Side-chain substitutions in a minibinder against a DUF3168 domain-containing protein

A surface made largely of prolines, hydrophobic side chains and exposed backbone poses a double chemical problem: a binder must cover the nonpolar groups while leaving the polar ones in contact with either water or a partner. The target here, a DUF3168 domain-containing protein from a Caulobacteraceae bacterium, presents such a surface to a helical minibinder of 85 residues.

Target sequence: MSLPEAPEAFLFQRLTSQTAVSSLVGQRVFPLIAPTGTPLPLVVFQRTNVDRPRSLTGNVGNPVVTLQLTTYGTSYTSVKQIARAVRLAVDNWTGTTANVTIQRTTITGESDGVEMPQDDQMLPYYTVEQTYDFRINEAT

Starting binder sequence: SYMENLRLFKKYADAIYQYDKKGDAEGIMKALREFHEKMKDKSPEILFYMWWYVFYIAMVAKKEGTKESLEMSDALTKLFKELSQ

Predicted structure:
């Protein structure tokens, strides 16, 4: 089986294999929405943009893929700790892994939140949204 | 709409999660075929994320190395090839 060349592959593998992150969230890293009943804390990710600059020399362009990561947790302190561990694992990274070569990852935003579930029997949860740009080197 | 597609994704991700906990490979396969049919003409990106989720399950199963896990990993790989045509 061949998956598409995508920074999501790096992100998923990185977060679930780096002990500083996986000791906090385990394998609970999901695309888009976590399954019902998944315990907190957890991380979801989503692609929000792709920017494909034109190459002036005729070489293959270097697209920038933007991924948003959202950490969910039961306390503000814990989600900030997880978000920091994620940033240290993901930001400013260069290399080739799985199906993708990444020239550089760059965190471009971080925003804290709290969600009050509509069901009053559910406790509030805290979030940290982080936005990362992945500059990708596509082969010709 | 985007929200309708996300609700559909969550419904099927929930089902697949429960099937995986039970070791029910046939349930996973059925859910994947249904989601593929419903999503293939709506959102290629959301469909692709479902396949990424299922691929992770197959990789974990392959690492576990049991007969059931290897059979599930093989079945998911074949289904992916069939549906990606």
């Amino acid at each position: 089986m061949s998956l598409p060349e995508a920074p999501e592959a790096f992100l998923f593998q990185r977060l679930t294999s780096q002990t500083a992150v996986s000791s906090l969230v385990g394998q609970r890293v999901f695309p888009l929405i976590a399954p019902t009943g998944t315990p907190l804390p957890l991380v979801v990710f989503q692609r929000t943009n792709v920017d494909r600059p034109r190459s002036l020399t005729g070489n293959v362009g270097n697209p920038v893929v933007t991924l948003q990561l959202t950490t969910y947790g039961t306390s503000y302190t814990s989600v900030k700790q997880i978000a920091r561990a994620v940033r240290l694992a993901v930001d400013n990274w260069t290399g080739t892994t799985a199906n993708v070569t990444i020239q550089r990852t760059t965190i471009t935003g971080e925003s804290d939140g709290v969600e009050m579930p509509q069901d009053d029997q559910m406790l509030p949860y805290y979030t940290v949204e982080q936005t990362y740009d992945f500059r990708i080197n596509e082969a010709t | 709409s985007y929200m309708e597609n996300l609700r559909l994704f969550k419904k099927y991700a929930d089902a697949i999660y429960q099937y995986d906990k039970k070791g029910d490979a046939e349930g996973i396969m059925k859910a994947l075929r249904e989601f593929h049919e419903k999503m293939k003409d709506k959102s290629p990106e959301i469909l692709f994320y479902m396949w990424w989720y299922v691929f992770y399950i197959a990789m974990v199963a392959k690492k576990e190395g049991t007969k059931e896990s290897l059979e599930m990993s093989d079945a998911l790989t074949k289904l992916f090839k069939e549906l990606s045509q």

All structures and outcomes below come from computational prediction, and none has been measured. Each round is compared with the template, the best design up to that point. Substituted residues always belong to the binder.

1. T66→S alters a loop residue that has no stable contact with the target. There is reason to expect that binding becomes neither stronger nor weaker, and the template stays. Serine also makes no lasting contact, so the missing methyl group probably matters little.

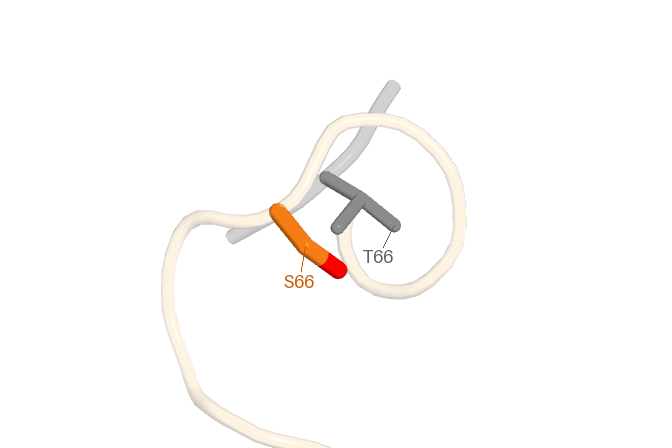
T66→S, with the old side chain in gray and the new in orange; target residues, blue in the close-ups, are too distant to appear here. Each close-up shows one of several predicted models, with close polar atoms joined by dashes; a bond that most other predictions lack is treated as absent in the text.

2. F9→Y adds a hydroxyl to a helix 1 ring that rests against target L32. The result is a predicted improvement in binding, and Y9 enters the template. Tyrosine keeps the L32 contact and forms a hydrogen bond to the backbone of target P31, which plausibly explains the gain. Elsewhere, binder Y56 gains a bond to the backbone of target Q27, while binder D14 loses its packing against target P35.

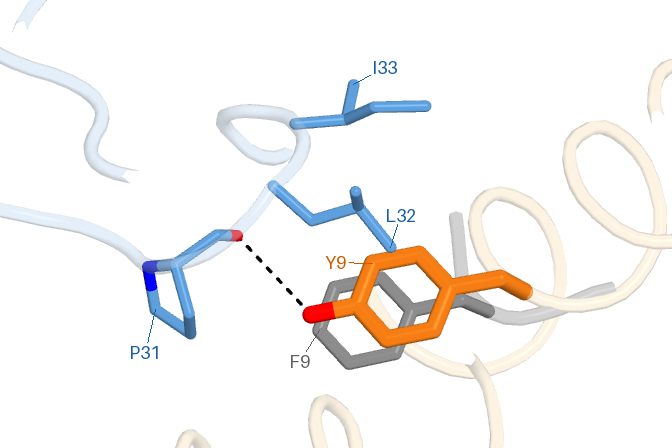
F9→Y beside target P31, L32 and I33.

3. Y53→L replaces a helix 3 ring that lies across target F30, P31 and P35. The substitution lowers predicted affinity and is discarded. Leucine reaches only F30, suggesting that the broad ring is needed to cover the prolines as well.

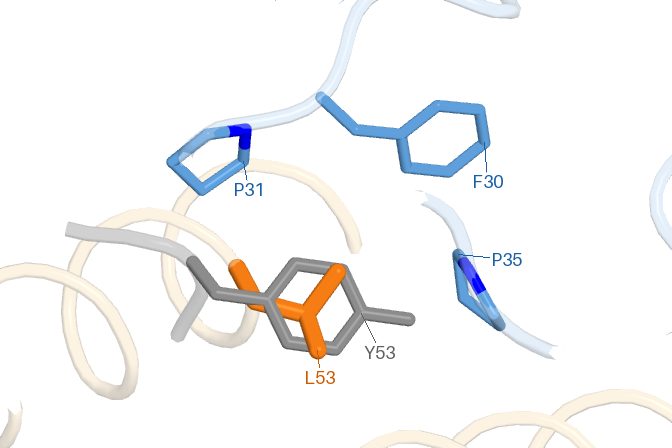
Y53→L with target F30, P31 and P35.

4. A13→N and Y49→F are made together. A13, in helix 1, grazes target P35; Y49, in helix 3, contacts target P31, L32, Q46 and R47 and hydrogen-bonds to the R47 backbone. For predicted binding the pair is very harmful, and neither is kept. The variant cannot be placed reliably on the target, so contacts cannot apportion the loss.

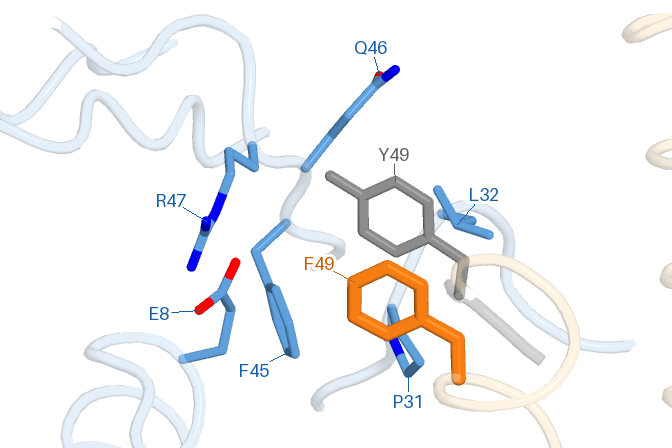
Y49→F among target E8, P31, L32, F45, Q46 and R47.

5. E45→Q removes a charge from a helix 3 residue that only brushes target R47. The computed effect on binding is negligible, leaving the template unchanged. Glutamine is equally peripheral, so attraction to the arginine seems to contribute little.

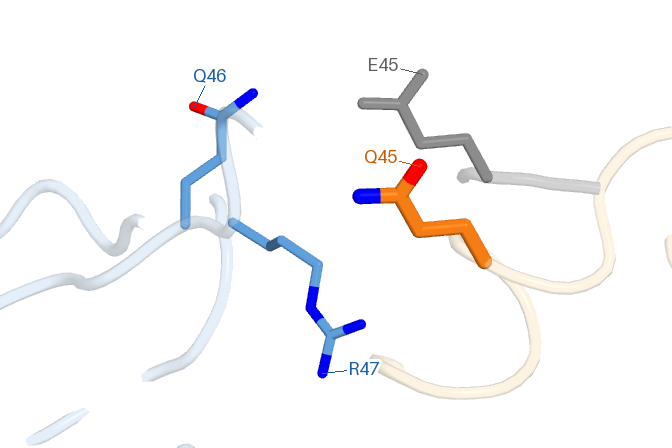
E45→Q near target Q46 and R47.

6. L6→I and Y9→L both alter helix 1, where L6 meets target L32 and I33, and Y9 touches L32 and bonds to the P31 backbone. The variant is predicted to bind far less readily and is set aside. No dependable model of the complex emerges. Losing the tyrosine ring and hydroxyl is a plausible cause, although this round does not separate the substitutions.

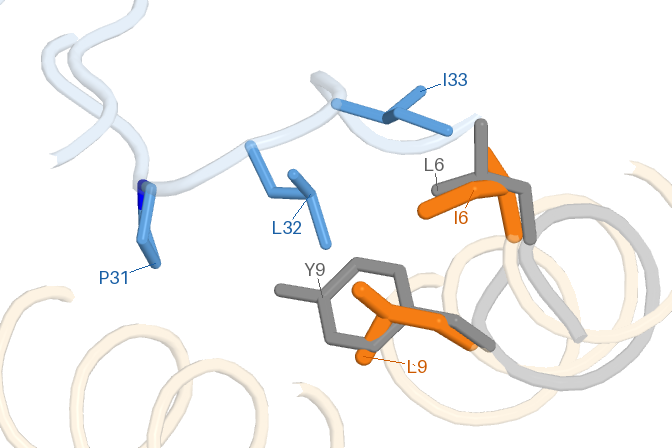
L6→I and Y9→L laid onto the template's pose, with target P31, L32 and I33.

7. Y2→N shortens a helix 1 residue in marginal contact with target L32 and Q46. Binding can be expected to stay about the same, and the template retains Y2. Asparagine has no persistent partner, and binder L6 loses contact with target I33; this edge of the interface appears tolerant.

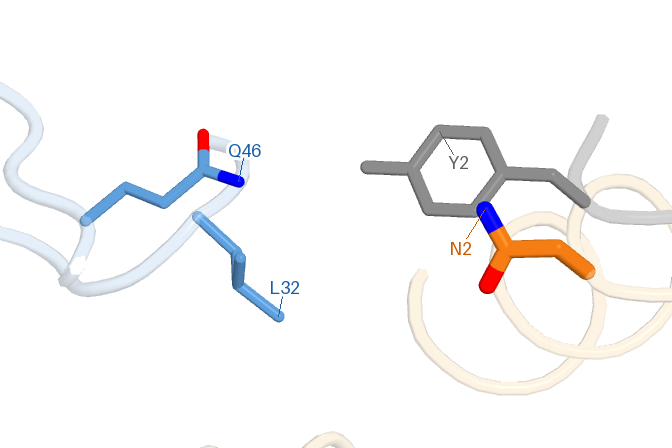
Y2→N near target L32 and Q46.

8. Y56→Q replaces a helix 3 tyrosine that leans on target F12 and F30 and hydrogen-bonds to the Q27 backbone. What follows is a large improvement in modelled binding, and Q56 is carried forward. Glutamine keeps the F12 contact, gives up F30 and bonds instead to the backbone of target V29. A slimmer, flexible amide may suit this strand better than a hydroxyl on a rigid ring.

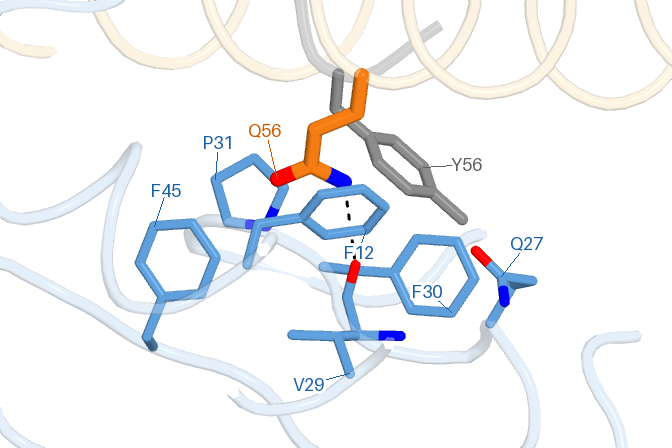
Y56→Q with target F12, Q27, V29 and F30.

9. Y53→E puts an acid in place of the ring covering target F30, P31 and P35. This sharply lowers predicted affinity, so Y53 stays. Glutamate only skims those residues, and binder L6, Y9 and F80 lose contact with target L32, I33 and L3, respectively. A carboxylate is probably costly to bury against so nonpolar a patch.

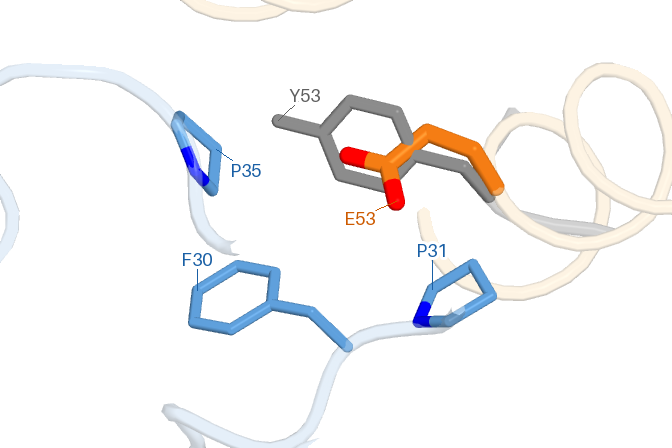
Y53→E with target F30, P31 and P35.

10. L6→I, now alone, shifts the branch point of a side chain resting on target L32. For predicted binding it is inconsequential, and the template keeps leucine. Isoleucine still meets L32. This points toward Y9→L as the main liability in round 6, although the template has since changed.

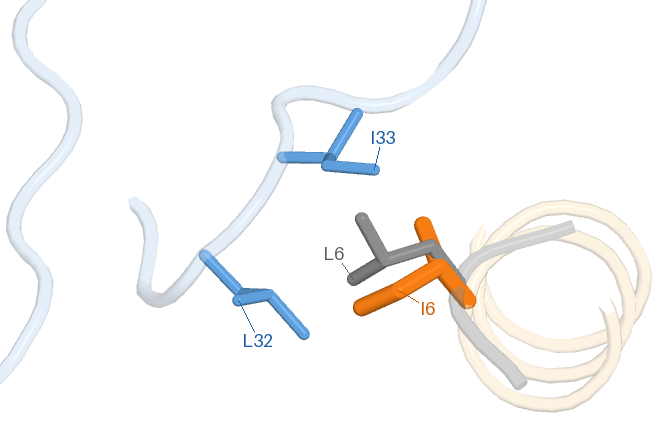
L6→I beside target L32 and I33.

11. Y9→H is paired with F55→Y. Y9 contacts target L32 and I33 and bonds to the P31 backbone, while F55, in helix 3, sits against target P4. The computed effect on binding is unfavorable, and both are dropped. Histidine retains only L32, whereas Y55 touches target L3 and P4, and binder F80 loses L3. The missing backbone bond would fit round 2 as an explanation, but neither substitution is isolated.

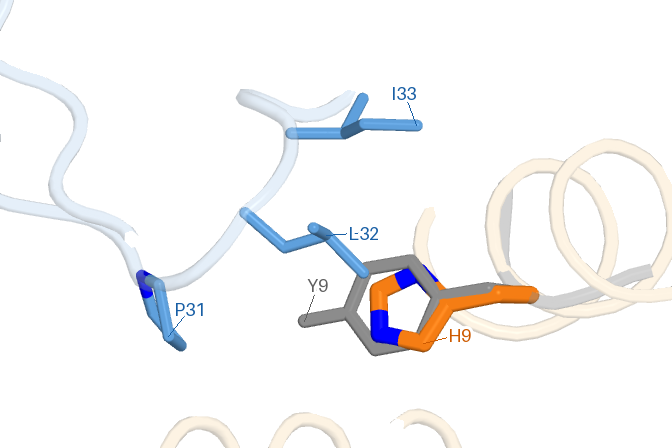
Y9→H beside target P31, L32 and I33.

12. Y49→F, by itself, removes the hydroxyl from a residue that contacts target P31, L32 and Q46 and bonds to the R47 backbone. The binder is now expected to bind less readily, and the template stands. Phenylalanine keeps L32 and Q46 but loses both the bond and P31, and binder F80 again loses target L3. A wholly nonpolar ring may sit poorly here. The larger decline in round 4 suggests that A13→N added harm, albeit on an earlier template.

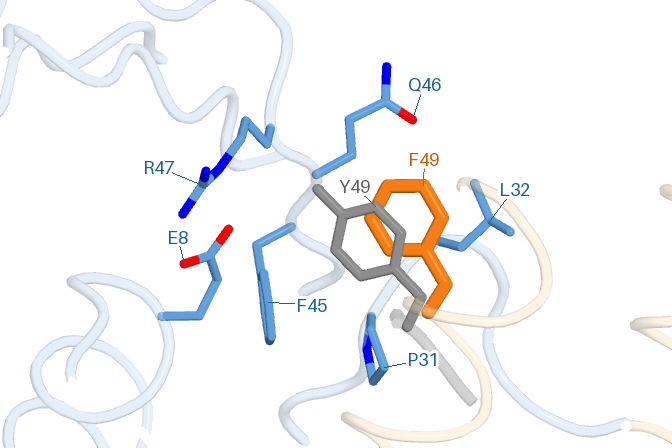
Y49→F with target P31, L32, Q46 and R47.

13. Y17→V shrinks a helix 1 residue that lies against target P35. There is reason to expect much weaker binding, and Y17 is retained. Valine still touches P35, while binder V60 loses target F12. These contacts do not readily explain so large a decline, though aromatic faces generally pair well with proline.

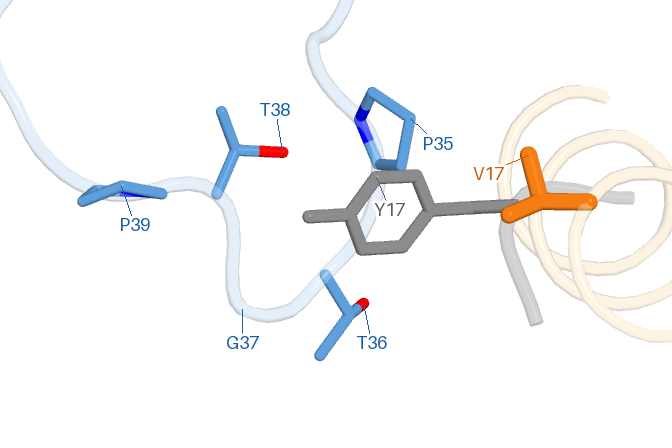
Y17→V beside the target loop from P35 to P39.

14. Y49→N and W52→I replace two aromatics in helix 3. Y49 meets target P31, L32 and Q46 and bonds to the R47 backbone; W52 spans target L3, P4, E8, A9, P31 and F45. Together they bring a predicted improvement in binding, and both join the template. N49 keeps P31 and L32, I52 keeps P4, E8, P31 and F45, and binder Y53 loses target P35. These reduced contacts do not explain the gain, and neither substitution can take sole credit. The R47 bond is evidently dispensable in this combination.

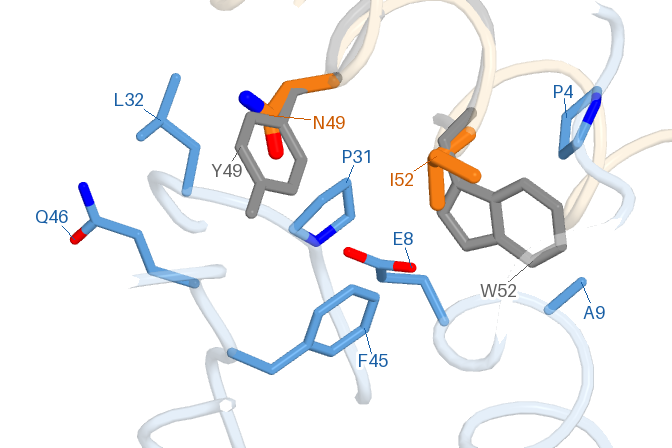
W52→I and Y49→N among target P4, E8, P31, L32, F45 and Q46.

15. L47→A and F55→L also alter helix 3, where L47 has no regular target partner and F55 contacts target P4 and A9. Predicted affinity is essentially unchanged, and neither is adopted. A47 remains out of contact, and L55 only grazes target L3 and A9, suggesting that the ring at 55 is not essential.

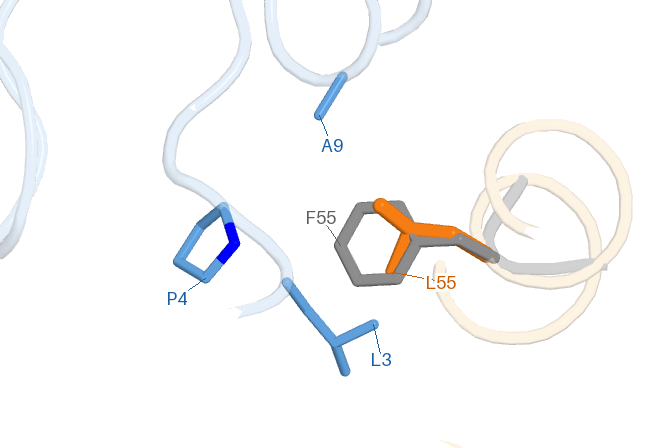
F55→L near target L3, P4 and A9.

16. K10→A truncates a helix 1 lysine that lies along target I33 and hydrogen-bonds to T36. For modelled binding this makes little difference, and the template keeps K10. Alanine scarcely reaches I33 and loses the bond, while binder I46 gains contact with target L32. That contact may compensate, or the lysine's bond may be worth little in competition with water.

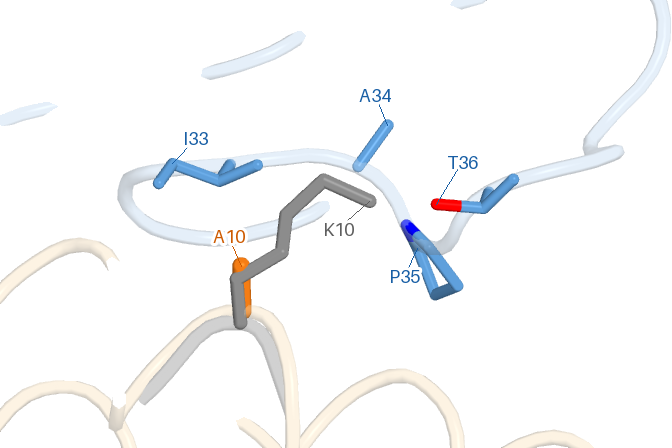
K10→A with target I33, A34, P35 and T36.

The best design overall is the template from round 14, carrying F9→Y, Y49→N, W52→I and Y56→Q. It is predicted to bind far better than the starting design, and its interface is modelled with confidence.

Final binder sequence: SYMENLRLYKKYADAIYQYDKKGDAEGIMKALREFHEKMKDKSPEILFNMWIYVFQIAMVAKKEGTKESLEMSDALTKLFKELSQ

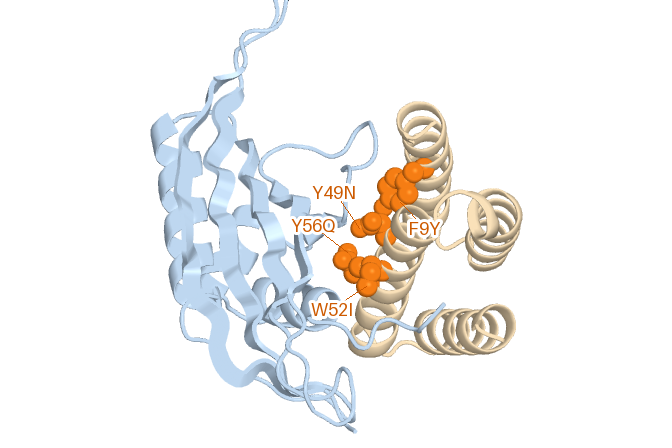
The whole final complex, with the target in pale blue, the binder in pale orange and the side chains that differ from the start as orange spheres.

The predictions favor a binder that lays aromatic rings along the target segment from F30 to P35: Y53 against F30 and P31, Y17 against P35, and Y9 against L32 and I33. They also favor polar groups that reach the target backbone, notably the Y9 hydroxyl at P31 and the Q56 amide at V29. Bulk is not uniformly rewarded, since asparagine at binder position 49 and isoleucine at 52 are together preferred to tyrosine and tryptophan. Position 49 appears to suit a side chain with a polar end that preserves contact with target P31.

Binder positions 2, 6, 10, 45, 47, 55 and 66 tolerate the substitutions tried, without predicted benefit. The choices to avoid are leucine and especially glutamate at 53, valine at 17 and phenylalanine at 49. On the less direct evidence of paired substitutions, the predictions also disfavor leucine or histidine at 9 and asparagine at 13.